Student: The target is a DUF3630 family protein from unclassified Okeania, possibly just one domain, and the binder is an 88-residue minibinder.

Target: MTQQQIATSPGLLEQLQELLQHPDFGFDVEIEQLTGATIYTFDTERSNFDLILESQSAILMQYYFIPSPDGEIDYWDVEFKKAHQIESVQKFLDLIK

Starting design: QSKYEKIEELLRETEGENPAAFHAARKYTTKILKKRGKSFNDIDEEEAEEIYKEVEEKLGDIFAEFSGKGVVNFKALVKAIFARQRAQ

Folding the sequences together gives this model.
């Protein structure tokens, strides 16, 4: 895969879509279709993620859970922290651990 | 009327041109309201301005560095989201 095709390689977007919908993925995925993109949303233990698949790119938005400011029970609020260009399935898997 | 038509145009253009920015603005605004225990209609203009600033501060830097799709006016986008939701 060349630099010009890292997000558009044949199969990357398709592989990601298959992975996110696979029963063994282990997270509950919500899917939303927008004009120009499909958004896959799921929670891990410490983060909420949006995987945004456009025609030639895959962007992973990561929102870290943060503790409640009032200090009661250790529960988390969602806050946007990072956006990642996804060039491979392995990078996606590494980021959502 | 034409004010609401401009709001819908901005929202559709952003969704089509920068779906990540549109989704991030919508998502973060909704989470701020949930964190405050409020709906779009529970917020007076002063509190709405605080939310507009918070979204702009949090998202503006990240998208300015990452997007490559030009500058996103998150304050205007969030104002448009508020206007649409309050009209419902």
């Amino acid at each position: 895969m060349t630099q010009q095709q890292i997000a558009t390689s044949p199969g990357l977007l398709e592989q990601l879509q298959e992975l996110l919908q696979h029963p063994d993925f282990g997270f509950d995925v919500e899917i939303e279709q927008l004009t120009g993109a499909t958004i896959y949303t799921f929670d891990t233990e410490r983060s909420n993620f949006d995987l945004i698949l456009e025609s030639q790119s895959a962007i992973l938005m990561q929102y870290y859970f943060i503790p409640s400011p009032d200090g009661e029970i250790d529960y988390w609020d969602v806050e946007f922290k990072k956006a990642h260009q996804i060039e491979s399935v392995q990078k996606f898997l590494d980021l959502i651990k | 009327q034409s004010k609401y038509e401009k709001i819908e145009e901005l929202l559709r253009e952003t969704e089509g041109e920068n779906p990540a920015a549109f989704h991030a603005a919508r998502k973060y605004t909704t989470k701020i309201l949930k964190k405050r225990g409020k709906s779009f209609n529970d917020i007076d203009e002063e509190e709405a301005e605080e939310i507009y600033k918070e979204v702009e501060e949090k998202l503006g830097d990240i998208f300015a560095e990452f997007s490559g799709k030009g500058v996103v006016n998150f304050k205007a986008l969030v104002k448009a989201i508020f206007a649409r939701q309050r009209a419902q």

How does it sit?

Tutor: Mainly with its second helix across the target's strands. Binder Arg26, Lys27 and Lys35 form salt bridges with target Glu32, Asp50 and Asp77, respectively. The first helix meets the target's Leu34 and Thr35, and the third covers its Met61 and Phe80. All structures and binding changes here are computed, not measured.

Student: Binder Phe22 grazes target Leu34, while Tyr28 brushes and Ile62 rests against target Phe80. Would methionine in place of Phe22, with glutamine in place of both Tyr28 and Ile62, hurt binding?

Tutor: Yes, it's predicted to hurt, and no reliable arrangement emerges. Polar glutamines may cover Phe80 poorly, but no mutation is tested alone. The start remains the working design.

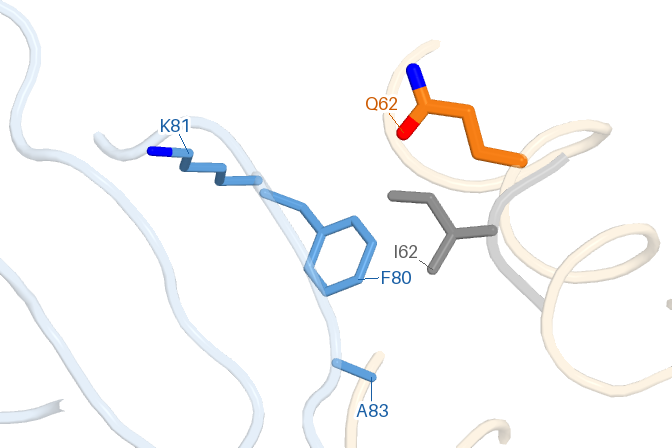
Glutamine in place of Ile62 near target Phe80, Lys81 and Ala83, with the old side chain gray, the new one orange and target residues blue. Throughout, dashed lines are the polar contacts of just the one model drawn; the text follows the consensus of the predictions, so the two can differ.

Student: Can I order methionine in place of Arg26, the partner of target Glu32, without losing binding?

Tutor: Yes, predicted binding holds steady. Methionine makes no lasting contact, so that salt bridge seems dispensable in this design. With no gain, arginine stays.

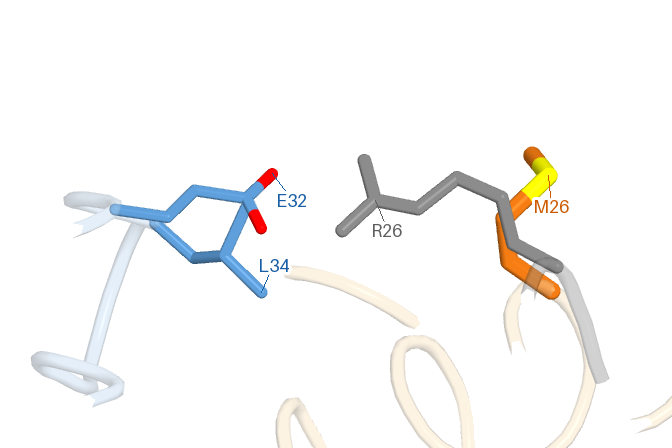
Methionine in place of Arg26, near target Glu32 and Leu34.

Student: Lys31 lies against target Val78. Hypothetically, would asparagine in place of Lys31 be worse or better?

Tutor: Better, by prediction, and this becomes the working design. Asparagine only skims Val78, while binder Pro19 gains target Gly36. A short, neutral side chain may fit more easily, though the contacts don't establish why.

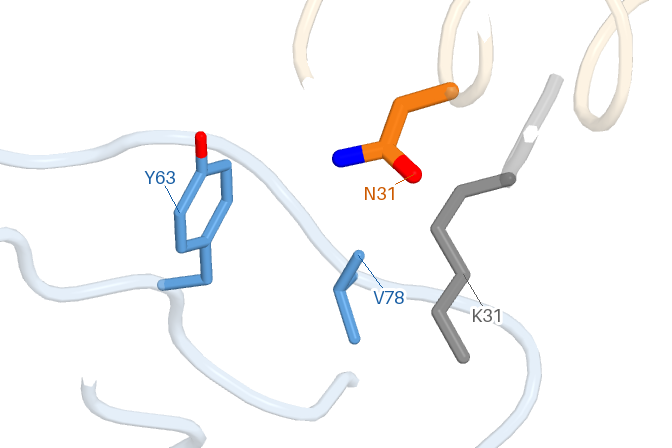
Asparagine in place of Lys31, near target Tyr63 and Val78.

Student: Neither Arg12 nor Ala76 holds on to the target. With lysine in place of Arg12 and glutamate in place of Ala76, is the binder stronger?

Tutor: Yes, it's predicted stronger, and both carry forward. The binder shifts: its Lys12 reaches target Leu34 and its Ala20 reaches target Met61, although its Glu15 now sits near the like-charged target Glu54. Binder Glu76 makes no lasting contact. The new seating may explain the gain, but neither mutation can take sole credit.

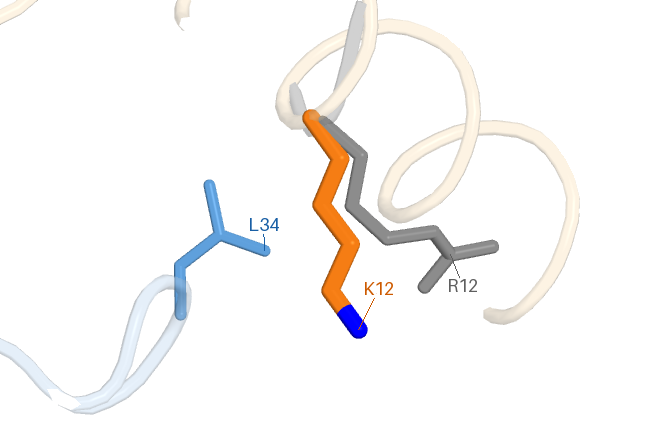
Lysine in place of Arg12 near target Leu34, with the old binder laid onto the new pose.

Student: Leu11, Ala20 and Lys34 touch the target's Leu34, Met61 and Trp76, respectively. Would glutamate in place of Leu11, valine in place of Ala20 and asparagine in place of Lys34 hurt?

Tutor: Yes, it's predicted to hurt badly. The binder moves, positions 11 and 34 lose their partners, and valine lands on target Ile52 and Glu54. Losing hydrophobic contact at both ends of the site may be the cost.

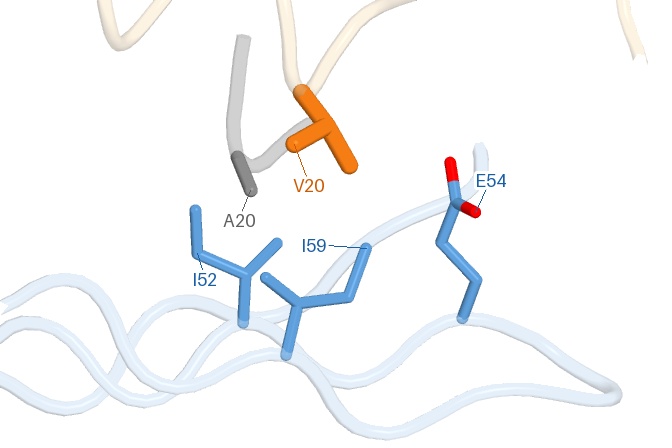
Valine in place of Ala20 near target Ile52, Glu54 and Ile59, with the old binder laid onto the new pose.

Student: Ala20 touches target Met61, Lys27 engages target Asn48, Asp50 and Tyr63, and Phe63 meets target Phe80. Can I safely order valine in place of Ala20, threonine in place of Lys27 and tyrosine in place of Phe63?

Tutor: No, binding likely drops sharply. Valine keeps Met61 and adds target Ala83. Threonine hydrogen-bonds to Asp50 but loses the salt bridge and Asn48, and the new tyrosine leaves Phe80. Either loss could matter.

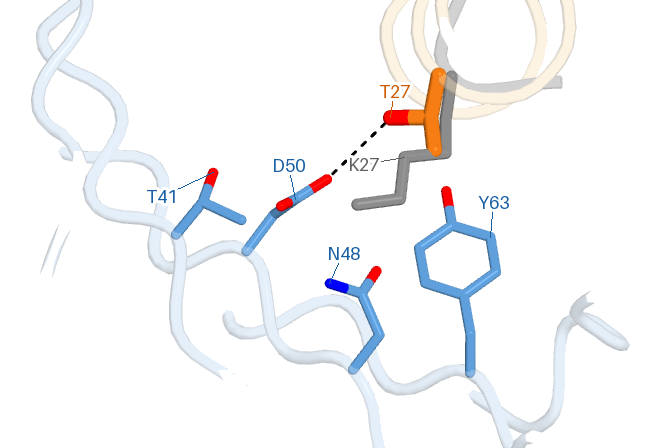
Threonine in place of Lys27, near target Thr41, Asn48, Asp50 and Tyr63.

Student: His23 rests on target Ile52. Would tyrosine in place of His23 be worse or better?

Tutor: Better, the prediction says, so it joins the working design. Tyrosine keeps Ile52, adds target Glu32 and Ile39, and hydrogen-bonds to target Thr35. Its larger ring probably covers the isoleucines while its hydroxyl reaches a polar partner.

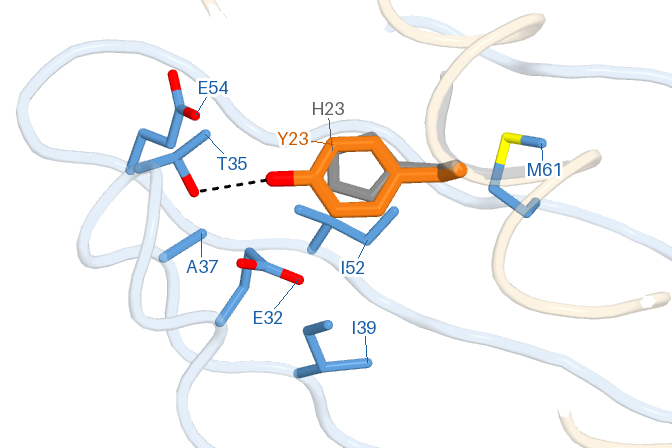
Tyrosine in place of His23, near target Glu32, Thr35, Ile39 and Ile52.

Student: Ala25 has no regular target partner. Does isoleucine in place of Ala25 make a stronger binder?

Tutor: No, it's predicted weaker. Isoleucine finds no partner either, and target Asp77 loses close contact with binder Lys35 while pairing with binder Lys58. The added bulk may disturb how the binder's helices fit together.

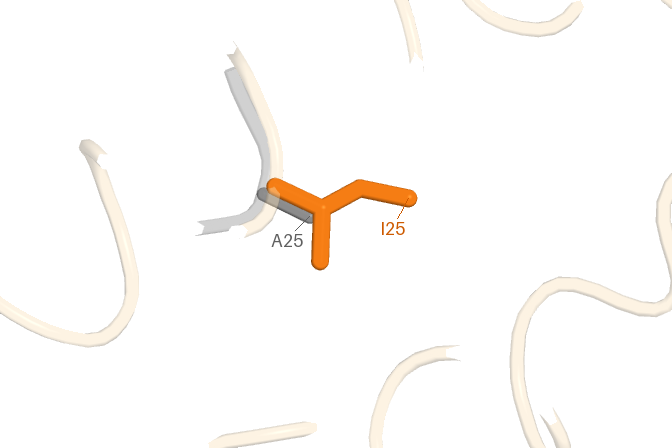
Isoleucine in place of Ala25, with no target residue close enough to draw.

Student: Would arginine in place of Phe63, which lies against target Phe80, hurt?

Tutor: Yes, a large loss is predicted. Arginine doesn't hold the target, the binder shifts, and its Tyr28 loses target Tyr63 and Val78. Since tyrosine also gives up Phe80, this spot seems to prefer a wholly nonpolar side chain.

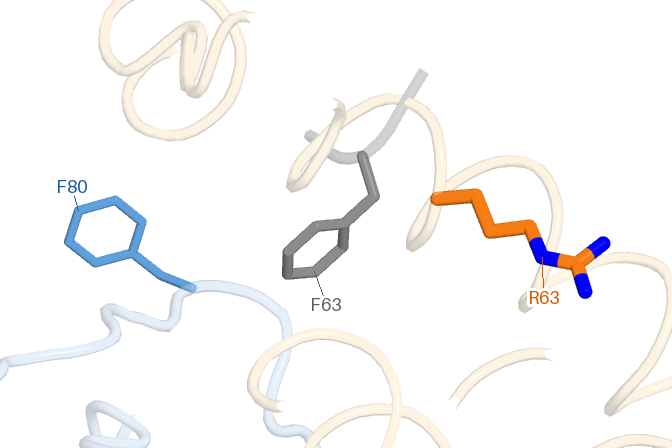
Arginine in place of Phe63, near target Phe80.

Student: Lys34 leans on target Trp76. Can I order glutamate in place of Lys34 without worry?

Tutor: No, binding likely drops. The binder sits differently, and glutamate just grazes target Tyr75. Lysine's long, positively tipped chain probably suits an aromatic ring in an acidic loop, whereas both glutamate and asparagine lose that contact.

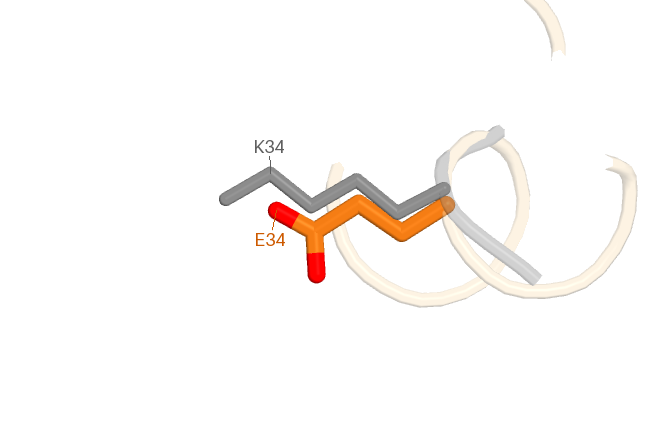
Glutamate in place of Lys34, with the old binder laid onto the new pose and no target residue close enough to draw.

Student: Tyr23 touches target Glu32, Thr35, Ile39 and Ile52, Lys34 touches target Trp76, and Leu59 brushes target Phe80. Would histidine in place of Tyr23, glutamate in place of Lys34 and valine in place of Leu59 be worse or better?

Tutor: Worse, as modelled. The binder shifts, histidine meets target Ile39 and Asp50, and the other two lose contact. The histidine and glutamate each fare worse in single comparisons, so valine's share is unknown.

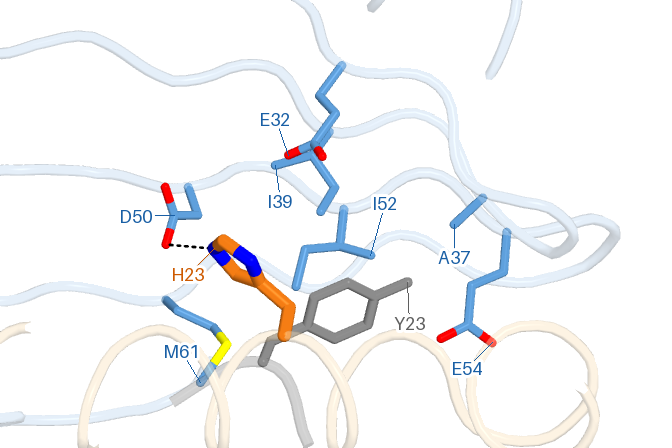
Histidine in place of Tyr23, near target Glu32, Ile39, Asp50 and Ile52.

Student: Tyr28 lies against target Tyr63, Val78 and Phe80, hydrogen-bonding to the backbone of the last two. Is the design with arginine in place of Tyr28 stronger?

Tutor: No, it's expected to bind about as well, so tyrosine stays. Arginine keeps only the Val78 hydrogen bond, and binder Lys35 loses target Asp77. The contacts don't explain why this costs so little.

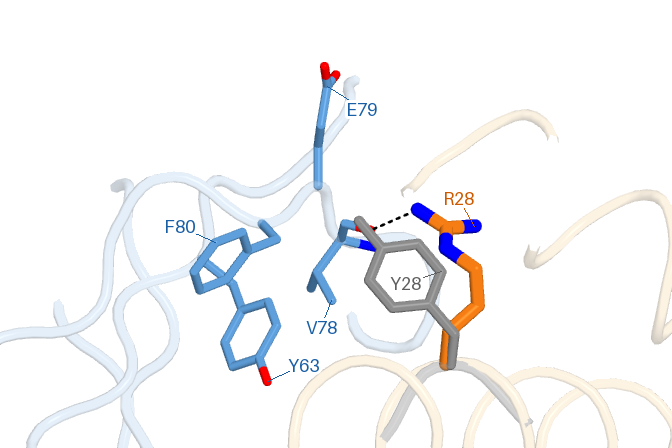
Arginine in place of Tyr28, near target Tyr63, Val78, Glu79 and Phe80.

Student: Arg26 now pairs with target Glu30 and Glu32, and Lys27 with target Asp50. Would histidine in place of Arg26 and glutamate in place of Lys27 hurt?

Tutor: Yes, severely by prediction, leaving no dependable placement. Since methionine is tolerated at 26, I suspect glutamate repelling Asp50, though the pair isn't separated.

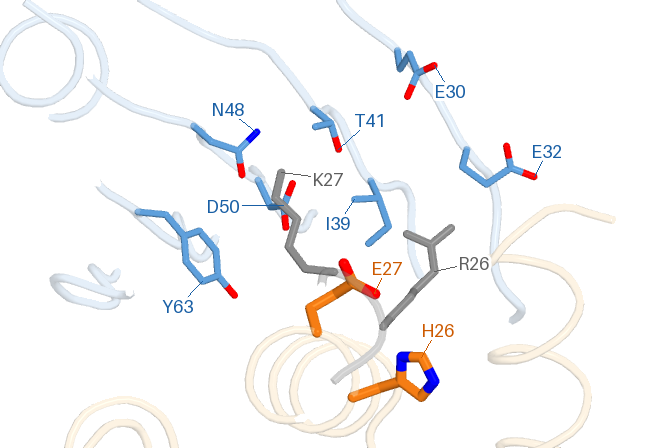
Histidine in place of Arg26 and glutamate in place of Lys27, near target Glu30, Glu32, Asn48 and Asp50.

Student: Lys35 touches target Trp76 and forms salt bridges with target Asp74 and Asp77. Can I safely order glutamate in place of Lys35?

Tutor: No, binding likely falls. Glutamate keeps Trp76 but loses the bridges and sits near Asp74, probably turning attraction into repulsion.

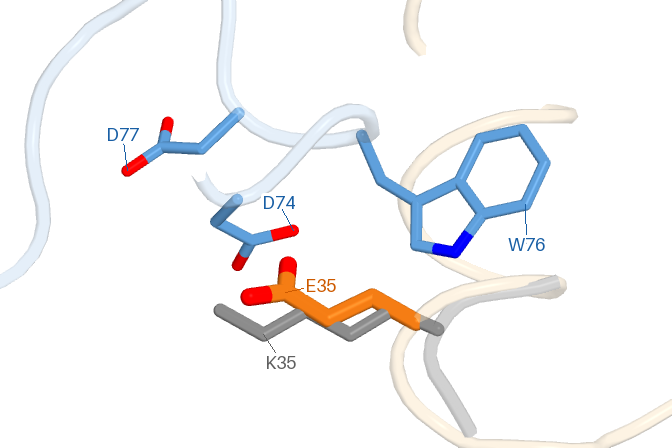
Glutamate in place of Lys35, near target Asp74, Trp76 and Asp77.

Student: Lys12 touches target Leu34, Asn31 now hydrogen-bonds to the backbone of target Trp76, and Arg84 pairs with target Glu32. Would glutamate in place of Lys12, lysine in place of Asn31 and histidine in place of Arg84 be worse or better?

Tutor: Much worse, in the prediction, with no trustworthy complex to inspect. This undoes the helpful asparagine and removes positive charges at 12 and 84 facing an acidic surface, so each could contribute.

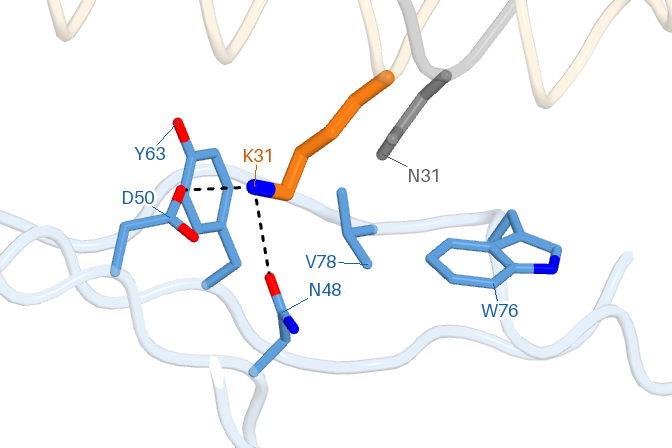
Lysine in place of Asn31, near target Tyr63, Trp76 and Val78.

Student: Lys3 has no target partner, Glu15 touches target Thr35 near target Glu54, and Ala20 touches target Met61. Do leucine in place of Lys3, histidine in place of Glu15 and valine in place of Ala20 make a stronger binder?

Tutor: Yes, it's predicted stronger, and all three enter the working design. Histidine keeps Thr35 and hydrogen-bonds to Glu54, plausibly relieving repulsion. Valine keeps Met61 and adds target Phe80 and Ala83, while leucine makes no lasting contact. Valine also appears in two much poorer designs, so its value is uncertain and may depend on its companions.

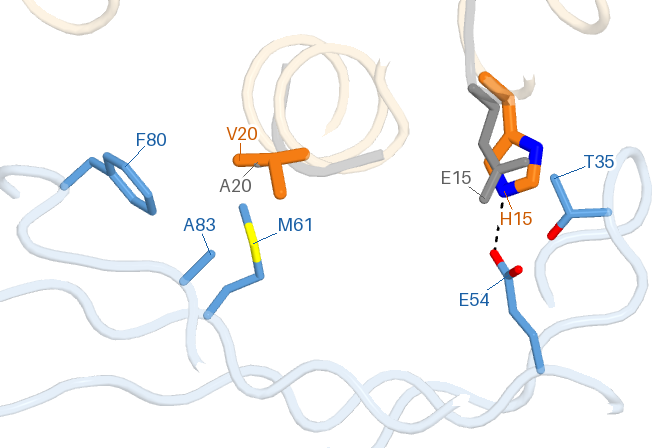
Histidine in place of Glu15 and valine in place of Ala20, near target Thr35, Glu54, Met61, Phe80 and Ala83.

Student: Ile81 makes no consistent contact with the target. Would alanine in place of Ile81 hurt?

Tutor: Yes, it's predicted to hurt greatly. Alanine has no partner either, but binder Arg84 loses target Glu32, and binder Tyr28 loses its hydrogen bond to target Val78. Isoleucine may support the fold that positions them.

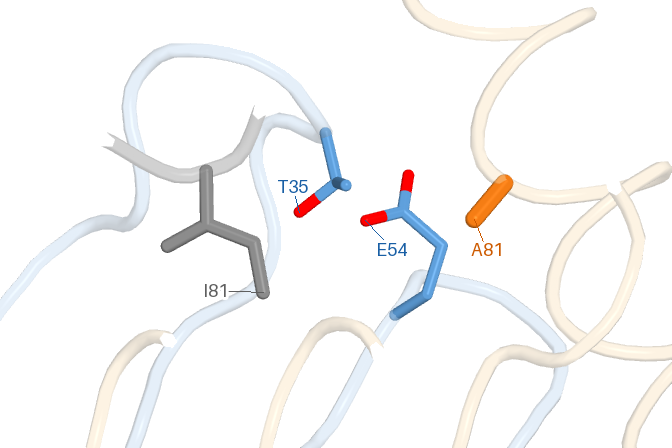
Alanine in place of Ile81, shown with target Thr35 and Glu54 and the old binder laid onto the new pose.

Student: Val20 touches target Met61, Phe80 and Ala83, Arg26 pairs with target Glu30 and Glu32, and Asn31 bonds to target Trp76. Can I safely order isoleucine in place of Val20, leucine in place of Arg26 and aspartate in place of Asn31?

Tutor: No, binding likely declines. Isoleucine loses Phe80, leucine cannot form salt bridges, and aspartate loses the backbone hydrogen bond. Several modest losses may add up.

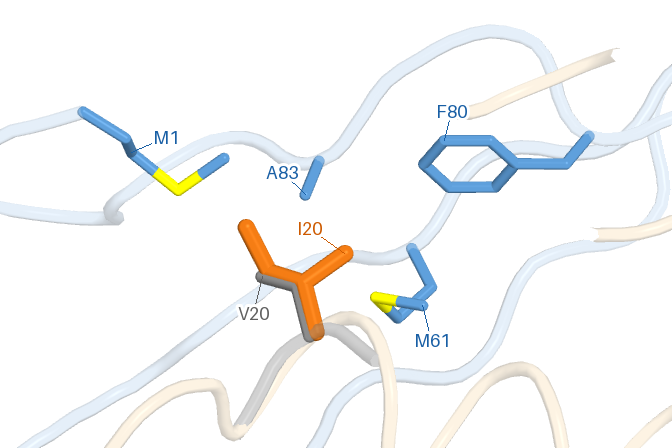
Isoleucine in place of Val20, near target Met61, Phe80 and Ala83.

Student: His15 engages target Thr35 and Glu54, Phe22 covers target Glu32 and Leu34, and Tyr28 meets target Tyr63, Val78 and Phe80. Would lysine in place of His15, with isoleucine in place of both Phe22 and Tyr28, be worse or better?

Tutor: Far worse, by prediction. The binder shifts, positions 15 and 22 lose contact, and position 28 keeps only target Tyr63. Isoleucine cannot make the side-chain hydrogen bonds of tyrosine or arginine, but the blame may be shared.

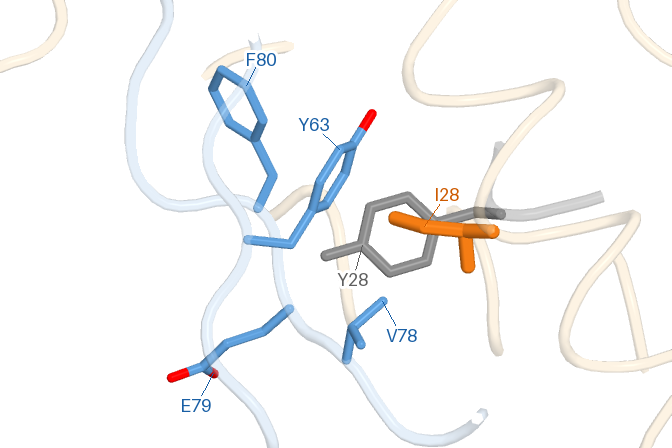
Isoleucine in place of Tyr28, near target Tyr63, Val78, Glu79 and Phe80.

Student: Which design is best overall?

Tutor: The working design, whose new residues are Leu3, Lys12, His15, Val20, Tyr23, Asn31 and Glu76. It is predicted to bind far better than the start, with a confidently modelled interface.

Final design: QSLYEKIEELLKETHGENPVAFYAARKYTTNILKKRGKSFNDIDEEEAEEIYKEVEEKLGDIFAEFSGKGVVNFKELVKAIFARQRAQ

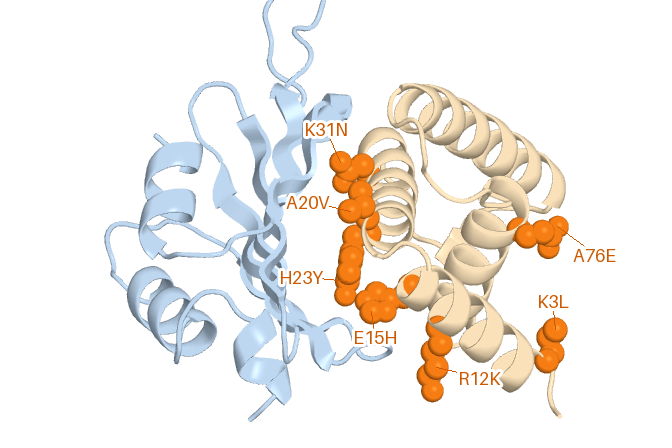
The whole final complex, with the target pale blue, the binder pale orange and side chains that differ from the start as orange spheres.

Student: What does this target want from a binder?

Tutor: The predictions favor a second helix offering positive charge and well-fitted rings. The clearest cases are binder Tyr23 over target Ile39 and Ile52, short, neutral Asn31 at the backbone of target Trp76, and Lys34 and Lys35 along that acidic loop.

Designs with several mutations suggest, less firmly, keeping binder Lys27 opposite target Asp50, His15 beside target Glu54, Val20 against target Met61 and Phe80, and Leu11, Lys12 and Phe22 around target Leu34. Binder position 28 seems to need a long hydrogen-bond donor, while Arg26 looks more replaceable.

The predictions also favor keeping binder Phe63 and Ile81, although neither is a regular target contact in the final design. They disfavor bulk at 25, polar groups at 63, shrinking 81, and acidic side chains at 34, 35 and probably 27.